Minibinder variants against a Salibaculum MetA-pathway of phenol degradation protein

Target sequence: MTRIPVLGLFGLLLAAPAHAGAWLREDGSVFLSFGANIALGDGTQSPVNHDPSLYVEWGVSRDTTLAFNSFAGKADDSYTVEAQVIRALPLPESWGVASVSGHIALRQFETVQYDATGAETDQLDRLAGVGLAWGRGFDRGWLSAETRIMTNLADGRIEGKLDLTGGYDIAPDWAAMLQVQSGTGYADDPYAKLLPSVIYRVSDRLRLNAGVTQALTGDQGTGLFLAGWVEF

Starting binder sequence: MKKYKVKFIDEDGEVRYAKLLVFAEKKVDEDGKEVIVYHGKGLNLKDGKRHSRKLDYEVPADEELDFDNVEFKLKDNKLVPVKKK

The two are predicted to dock like this:
């Protein structure tokens, strides 16, 4: 099973409730998340694979945020870049906030396909799709749900995702977070994974997020992840 | 970990090729014999669609697989060597 990129999930869901996904970025402000997933593999004695990621959001108006993701997947020799336009959807205030998004992405593989003679065939995936997000804050935390559907034009598959996240403020500079990521990848294999983490506020503009990735279904495995969150 | 181009017979009997990323783990079994456990992941294209494949296979330590020459068959989404060690 090929690992699913986590860039959008990190950036959208690792921020405080006032950040990405359902919560649009304030006009003129920027959010940056950079980090890596560190897969422990099927055997815990193996060298660690690093899957670096970068996520950026830019609030271009009160109701529009642009976002950019990039992600390198070592297990499948892939690189993905994605751009999004995120628009607010009106909801009653007691229900929280919601957004809709349009997505485009490119995913390149080094050499993952061979014809019947064994000759290499280069592949570039082109993806386009839409997403929907919801979030709600409460006194000591927040909840969110995010979904998207992308059409993979290279092979006609639909790639879906559903991510659920909860965050909780433990102490003035510390928060806990738990995320369930699920979906189908480009090989039409369903997956689900659990991501508990801890967030530490280093300064007014910098937070660190560190946690564990544990597969629940699909490709079995345990990983670590670490991200820096920066706001301007 | 090493990457190999591997040849396999799919469930329809067709010859296919995949790029397989392999990690070999040396262990000692309950009888004190050394074994090698191979863990692998790869992709192949069939009918314009990608499919993920797994390798999970154990051999005695003196019967290492030669990934440049070994052939596989596909069974239950896993690659299984067809030549004897």
């Amino acid at each position: 099973m090929t690992r699913i990129p986590v860039l959008g999930l990190f950036g959208l869901l690792l921020a405080a409730p006032a950040h990405a996904g359902a919560w649009l970025r304030e006009d003129g402000s920027v959010f940056l998340s950079f980090g890596a997933n560190i897969a422990l593999g099927d055997g815990t004695q193996s060298p660690v694979n690093h899957d670096p990621s970068l996520y950026v959001e830019w609030g271009v108006s009160r109701d529009t945020t642009l976002a950019f993701n990039s992600f390198a997947g070592k297990a499948d020799d892939s690189y993905t870049v994605e751009a999004q336009v995120i628009r607010a959807l009106p909801l009653p205030e007691s229900w929280g906030v919601a957004s809709v998004s349009g997505h485009i992405a490119l995913r390149q593989f080094e050499t993952v396909q061979y014809d019947a003679t064994g000759a290499e065939t280069d592949q570039l995936d082109r993806l386009a799709g839409v997403g929907l997000a919801w979030g709600r804050g409460f006194d000591r935390g927040w909840l969110s749900a995010e979904t998207r559907i992308m059409t993979n034009l290279a092979d006609g598959r639909i790639e879906g995702k559903l991510d659920l996240t909860g965050g909780y403020d433990i102490a003035p500079d510390w928060a806990a977070m738990l995320q369930v990521q699920s979906g189908t990848g480009y090989a039409d294999d369903p997956y689900a994974k659990l991501l508990p983490s801890v967030i530490y506020r280093v300064s007014d503009r910098l937070r660190l997020n560190a946690g564990v990735t544990q597969a629940l279904t699909g490709d079995q495995g345990t990983g670590l992840f670490l991200a820096g969150w920066v706001e301007f | 970990m090493k990457k190999y181009k591997v040849k396999f017979i799919d469930e329809d009997g067709e010859v296919r090729y995949a790029k397989l990323l392999v990690f070999a783990e040396k262990k000692v079994d309950e009888d004190g014999k050394e074994v090698i456990v191979y863990h692998g992941k790869g992709l192949n294209l069939k009918d314009g669609k990608r499919h993920s494949r797994k390798l999970d296979y154990e051999v005695p330590a003196d019967e290492e697989l030669d990934f440049d020459n070994v052939e596989f068959k596909l069974k239950d989404n896993k690659l299984v060597p067809v030549k004897k060690k």

All structures and outcomes here are computed by a structural model, so they are plausible predictions that no measurement has confirmed.

Variant 1. Y17I+L43K. In the starting binder, the initial reference, Y17 on strand 2 rests against target Y114, A116, T117 and G118, and L43 on strand 3 against target Y186. Predicted affinity is essentially unchanged, and the reference stays. In a shifted pose, I17 makes a backbone hydrogen bond with target D115, while K43 keeps the Y186 contact and forms a salt bridge with target D189. These gains may offset the lost aromatic packing.

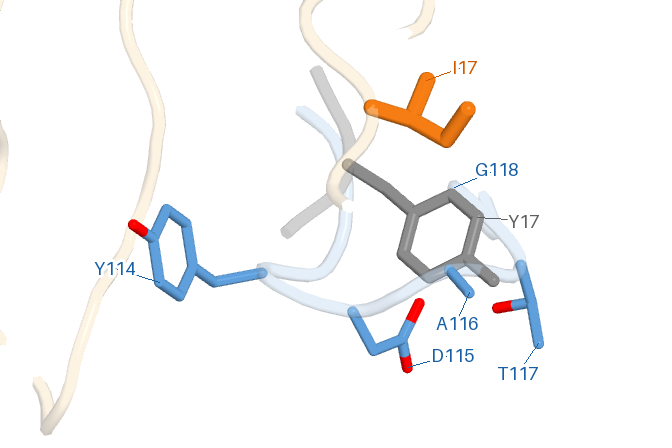
Binder change Y17I, with the old side chain in gray, the new one in orange and target residues Y114 to G118 in blue. Only one of the repeated predictions is pictured each time, with dashes for its possible hydrogen bonds; the discussion ignores those that don't recur across predictions.

Variant 2. Y17V+K19V+R50I+S52R. Binder Y17 lies on target Y114, and K19 pairs with target D77. On strand 4, R50 pairs with target D125 and contacts F109 and Y186, while S52 grazes target A187 and D189. The combination is predicted to impair binding. No reliable pose emerges; removing the salt bridges may contribute, but no change is isolated.

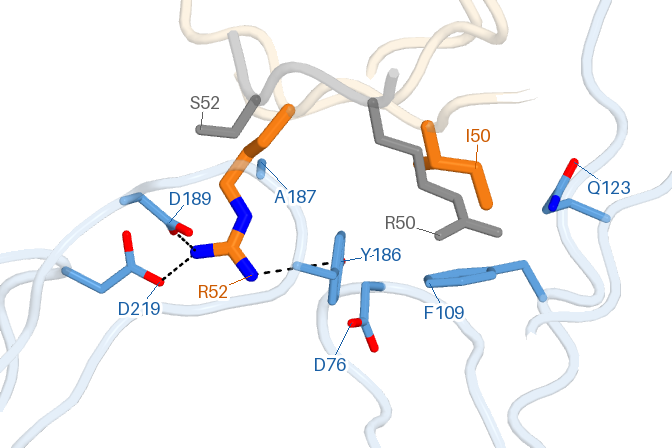
Binder R50I+S52R near target F109, Q123, Y186 and D189.

Variant 3. K5V+R50V. Binder K5, on strand 1, touches target Y114 and G118, and R50 bridges to target D125. By the model, this variant is about as likely to bind as the reference, which is retained. V5 has no lasting contact, but V50 still meets target F109, Q123 and Y186. The binder shifts, adding a hydrogen bond from its K3 to the target K74 backbone, which may help compensate.

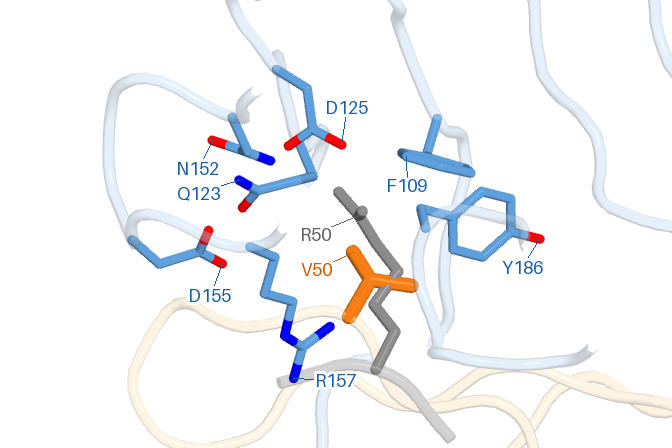
Binder R50V among target F109, Q123, D125, R157 and Y186.

Variant 4. S52Q. The binder's serine makes only glancing contact with target A187 and D189. Predicted affinity falls. The model cannot place the variant with confidence, so there are no new contacts to interpret. Glutamine may be too long for this site, which would also fit the arginine in variant 2.

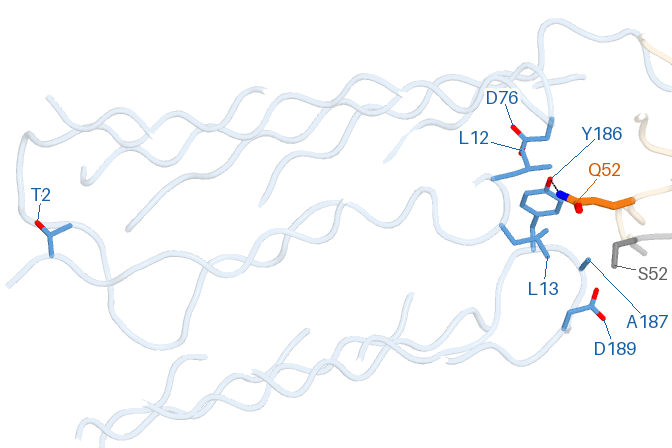
Binder S52Q beside target Y186, A187 and D189.

Variant 5. Y17I+F23V. Both positions are on binder strand 2, where Y17 covers target Y114 and the A116 to G118 turn, and F23 brushes target Q45. The pair is predicted to destabilize the complex, and the pose is uncertain. Since Y17I is tolerated in variant 1, either the ring at position 23 matters or I17 needs the accompanying K43.

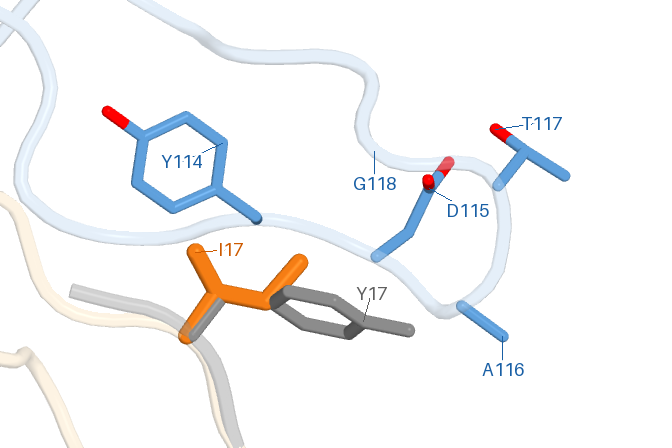
Binder Y17I against target Y114, D115, A116, T117 and G118.

Variant 6. L43V. The binder's leucine leans on target Y186. Predicted affinity holds level, and the change is not carried forward. The shorter valine only skims target Q113 and Y186, while a shift lets binder R50 hydrogen bond to target Q123. With variant 1, this suggests some latitude at position 43.

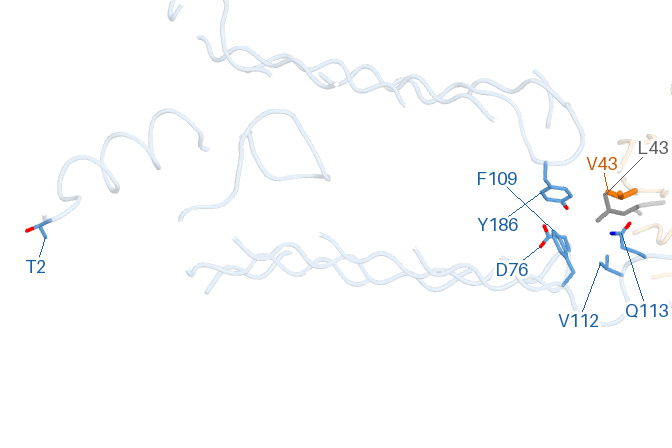
Binder L43V near target F109, V112, Q113 and Y186.

Variant 7. K3A+Y17F+G48N+R50D. Binder K3 and R50 form salt bridges with target D77 and D125, respectively. Y17 contacts target Y114, and the loop residue G48 lightly touches target A154 and D155. The variant is less likely to bind, by the model, and has no dependable pose. One plausible cause is electrostatic: A3 cannot pair with D77, and D50 would bring a like charge toward D125.

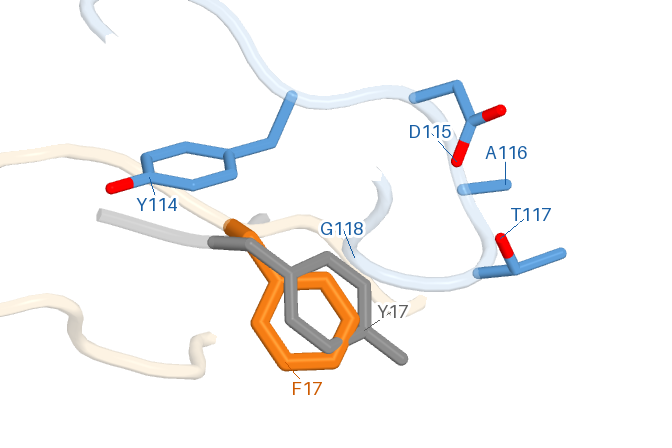
Binder Y17F beside target Y114, A116, T117 and G118.

Variant 8. N44R+K54L. Binder N44, on strand 3, just reaches target Q113, and K54, on strand 4, just reaches target M1. Together the changes lower predicted affinity and leave the placement unresolved. Such faint original contacts do not explain the loss.

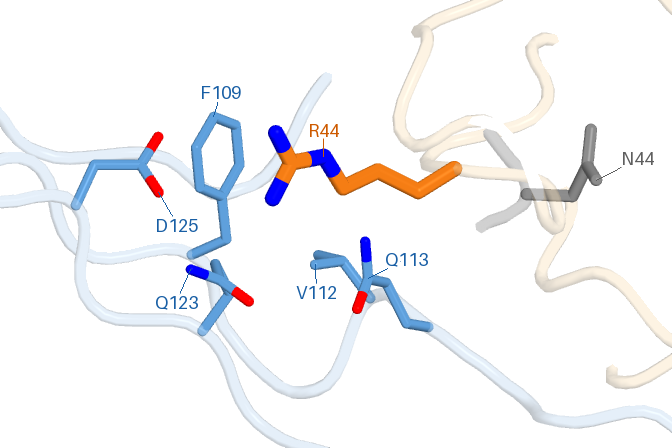
Binder N44R with target F109, V112, Q113, Q123 and D125.

Variant 9. Y17L+K19F+F23Y+K49Y. On binder strand 2, Y17 meets target Y114, K19 pairs with target D77, and F23 grazes target Q45. On strand 4, K49 lies against target R157. This set is predicted to impair binding. No trustworthy pose results. As in variant 2, a hydrophobic residue at position 19 gives up a salt bridge, though the other changes could equally be responsible.

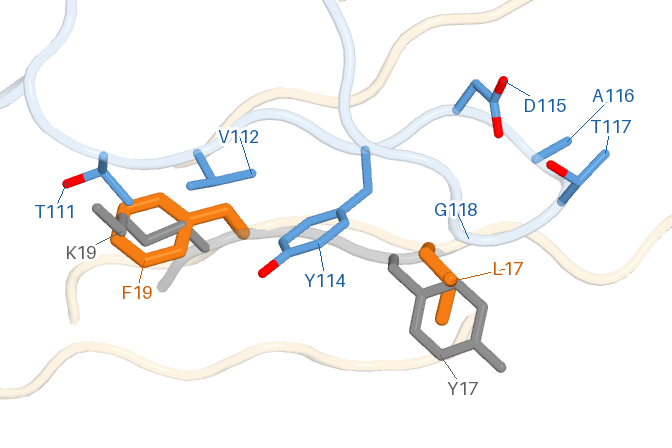
Binder Y17L+K19F near target T111, V112, Y114 and G118.

Variant 10. L21A. This leucine on binder strand 2 has only marginal contact with target A75. Predicted affinity rises, and the variant becomes the reference. Alanine hardly touches A75 either, but the pose moves: binder M1 and K3 now settle against that residue, and K3 hydrogen bonds to the target K74 backbone. Trimming the side chain probably lets the binder's N-terminus approach this target loop.

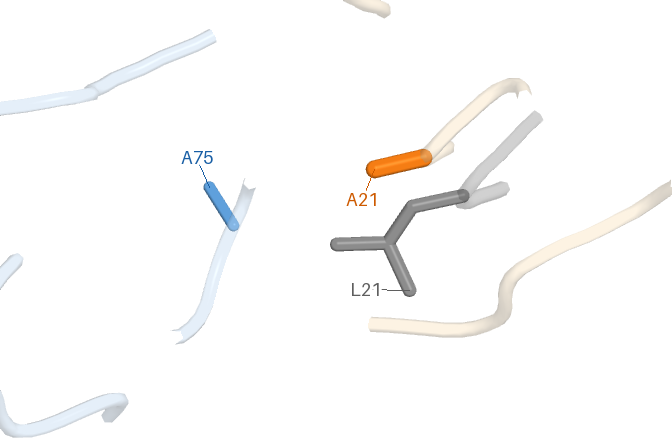
Binder L21A opposite target A75.

Variant 11. S52T+R53Q. On strand 4 of the new reference, S52 rests on target D189 and R53 has no persistent target contact. The pair is predicted to stabilize the complex and is carried forward. T52 only brushes target Y186, A187 and D189, and Q53 remains unengaged. Elsewhere, binder L45 gains backbone hydrogen bonds with target Y114 and A116, and L43 reaches target Q113. The benefit may be indirect, perhaps from threonine's preference for strands, but the two changes are not separated.

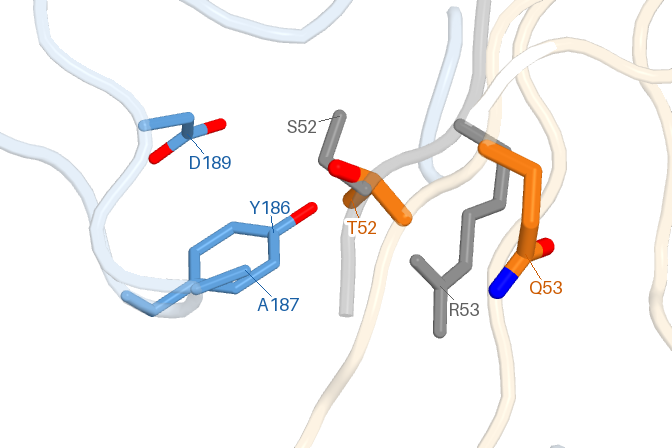
Binder S52T+R53Q near target Y186, A187 and D189.

Variant 12. F23Y+L45Y+R50Y+K75E. Binder F23 now touches target G41 and V48, and L45 contacts target Q113, T121 and Q123. R50 pairs with target D125 beside F109 and Y186, while K75, on strand 5, has no regular target partner. By the model, the variant is more likely to bind, and all four changes enter the reference. In a shifted pose, Y23 adds a hydrogen bond to the target D42 backbone. Y45 lies on target V112, Q113 and Q123, with its backbone now bonded to V112. Y50 spreads over target F109, Q123, Y186 and A187 and hydrogen bonds to D125. E75 stays unengaged, and binder M1 gains a backbone hydrogen bond with target V48. Tyrosine's broad ring and polar tip plausibly suit these partly polar patches, although no single change can take the credit.

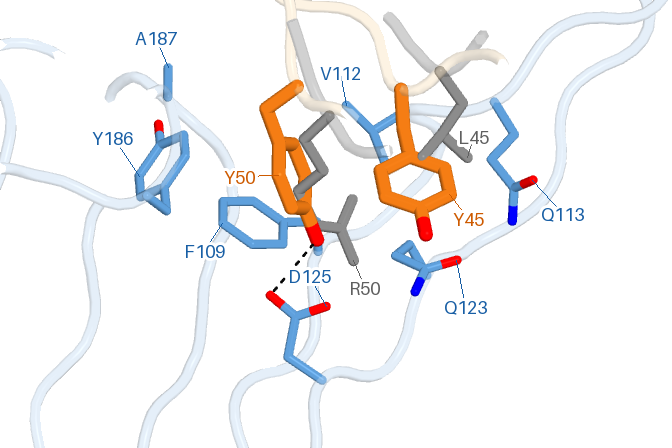
Binder L45Y+R50Y among target F109, V112, Q113, Q123, D125 and Y186.

Variant 13. Y45A. The binder's tyrosine covers target V112, Q113 and Q123 and shares a backbone hydrogen bond with V112. Predicted affinity falls, so Y45 stays. Alanine preserves the backbone bond but loses the packing, and as the pose moves, binder Y23 loses its bond to target D42. The side chain therefore appears to contribute, perhaps also by holding the binder's orientation.

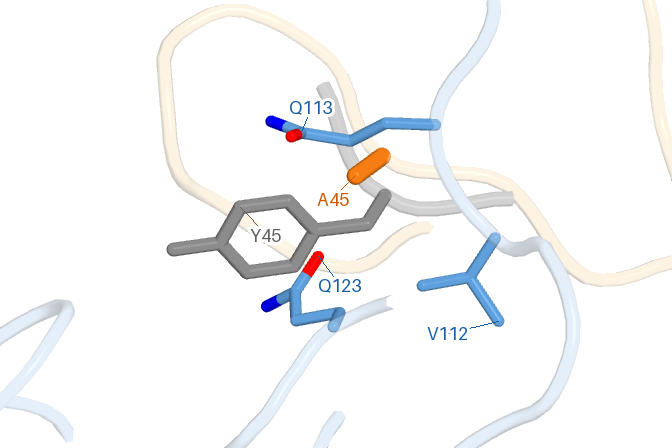
Binder Y45A beside target V112, Q113 and Q123.

Variant 14. Y17H+Y50L. Binder Y17 sits on target Y114, T117 and G118, while Y50 contacts target F109 and Y186 and hydrogen bonds to D125. The variant is far less likely to bind, by the model, and its pose is unreliable. Leucine offers neither the ring nor the hydroxyl, which may matter here. However, valine is tolerated at position 50 in the earlier background of variant 3, and H17 may share the blame.

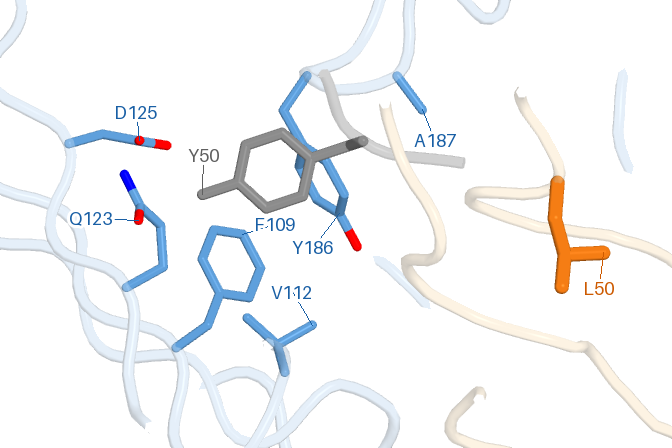
Binder Y50L, laid onto the reference pose, with target F109, Q123, D125 and Y186.

Variant 15. A18G+N44H. Binder A18, on strand 2, skims target Y114, and N44 presses against the same residue. The pair is predicted to destabilize the complex severely. H44 makes no sustained contact, the pose shifts, and binder M1 loses its hold on target V48. As with arginine in variant 8, a larger residue may fit poorly at position 44, and glycine may also loosen strand 2.

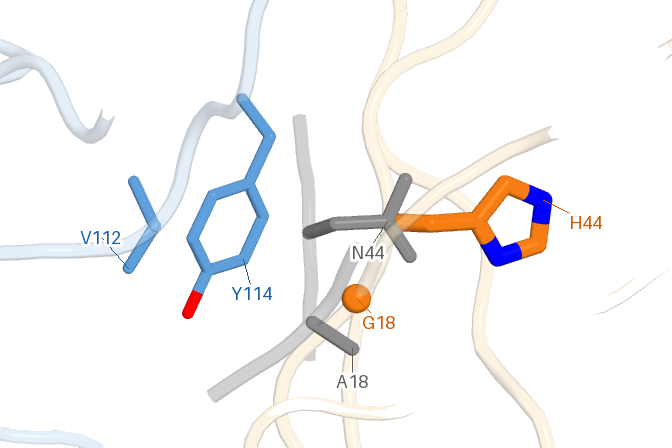
Binder A18G+N44H near target V112 and Y114.

Variant 16. K3R+K5G+Y17N+E25Q. Binder K3 and K5 pair with target D77 and E120, respectively. Y17 contacts target Y114, and E25, on strand 2, lies along target G43 and T44. Predicted affinity falls steeply, and the model finds no convincing placement. G5 cannot form a salt bridge, and together with N17 it probably strips packing from target Y114, though the individual effects are unknown.

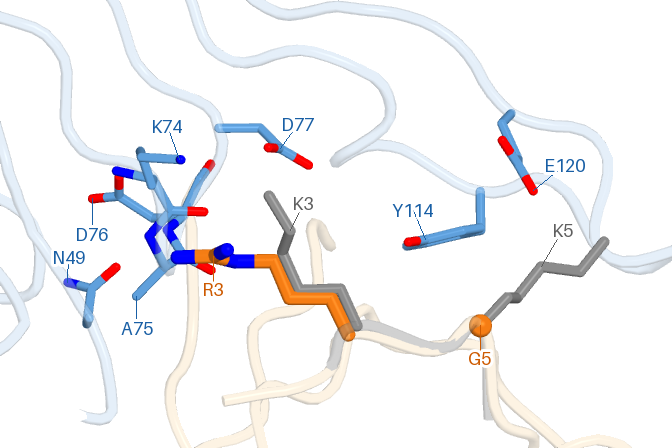
Binder K3R+K5G, laid onto the reference pose, with target K74, D77, Y114 and E120.

Variant 17. K3I+E25D+Y45L+K49N. Binder K3 bonds to target D77 and the K74 backbone, E25 touches target G43 and T44, Y45 engages target V112, and K49 grazes target R157. These changes are predicted to impair binding greatly. I3 still touches D77 but cannot pair with its charge, and D25 and N49 make only faint contacts. The backbone bonding of L45 returns to target Y114 and A116, and binder M1 leaves target V48 and N49. The loss may reflect both the missing salt bridge and a partial undoing of the arrangement reached in variant 12.

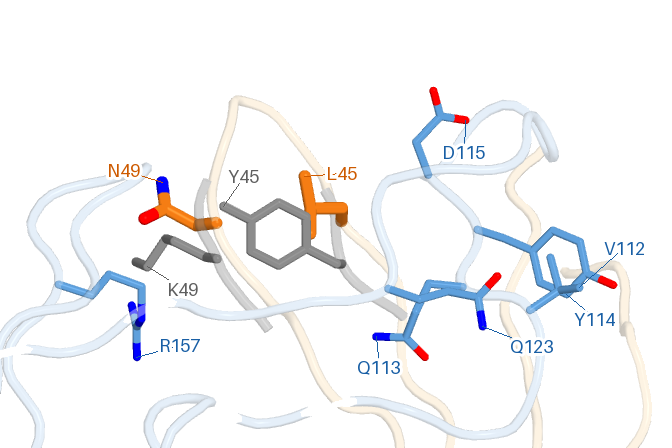
Binder Y45L+K49N near target V112, Y114, D115 and R157.

Variant 18. K5Y+A18S. Binder K5 pairs with target E120, lies on Y114 and hydrogen bonds to the G118 backbone, while A18 lightly touches target Y114. There is a large fall in predicted affinity. Y5 keeps only packing against E120, S18 has no stable contact, and in the shifted pose binder K19 loses contacts with target D77, T111 and Y114. Because K5V is tolerated in variant 3, lost charge alone may not explain this; tyrosine's bulk, the serine or the altered background could matter.

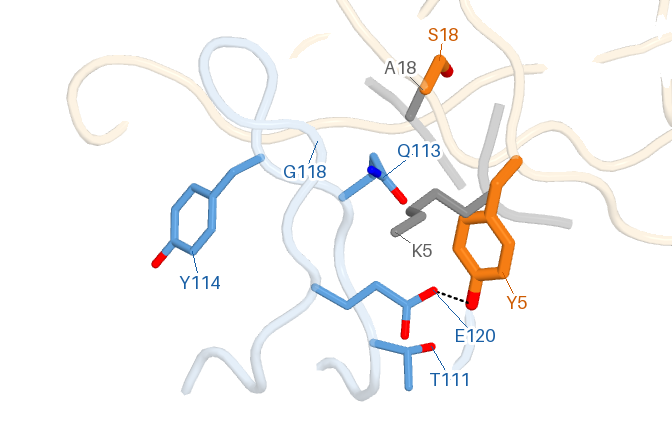
Binder K5Y+A18S with target T111, Y114, G118 and E120.

The best design overall is variant 12, which carries L21A+F23Y+L45Y+R50Y+S52T+R53Q+K75E. By the model, it is far more likely to bind than the starting binder.

Final binder sequence: MKKYKVKFIDEDGEVRYAKLAVYAEKKVDEDGKEVIVYHGKGLNYKDGKYHTQKLDYEVPADEELDFDNVEFKLEDNKLVPVKKK

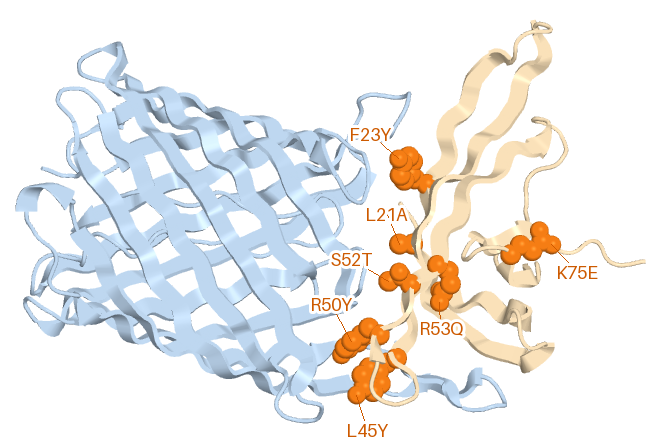
The whole final complex, with the target in pale blue, the binder in pale orange and side chains that differ from the start as orange spheres.

Against this target, the predictions favor tyrosines on partly polar surfaces, supported by lysines facing acidic residues. Binder Y45 covers target V112, Q113 and Q123, and it is the only tyrosine supported by a single-change variant. Binder Y50 serves the target patch of F109, D125 and Y186, Y17 the target turn near Y114, and Y23 target G41, D42 and V48. Among the binder's lysines, K3 and K19 pair with target D77, K5 with target E120, and K41 with target D189 and D219.

The predictions also favor compact residues at several binder positions: alanine at 21, which seems to let M1 and K3 reach the target, serine or threonine at 52 and, less certainly, alanine at 18 and asparagine at 44. Position 43 holds leucine against target Y186 but accepts valine in the starting background. The clearest things to avoid are a long side chain at 52 and truncation of Y45. Removing the charge at 3 or 19, placing an acid at 50 and putting glycine into the strands also accompany lower predicted affinity, though only in combination with other changes.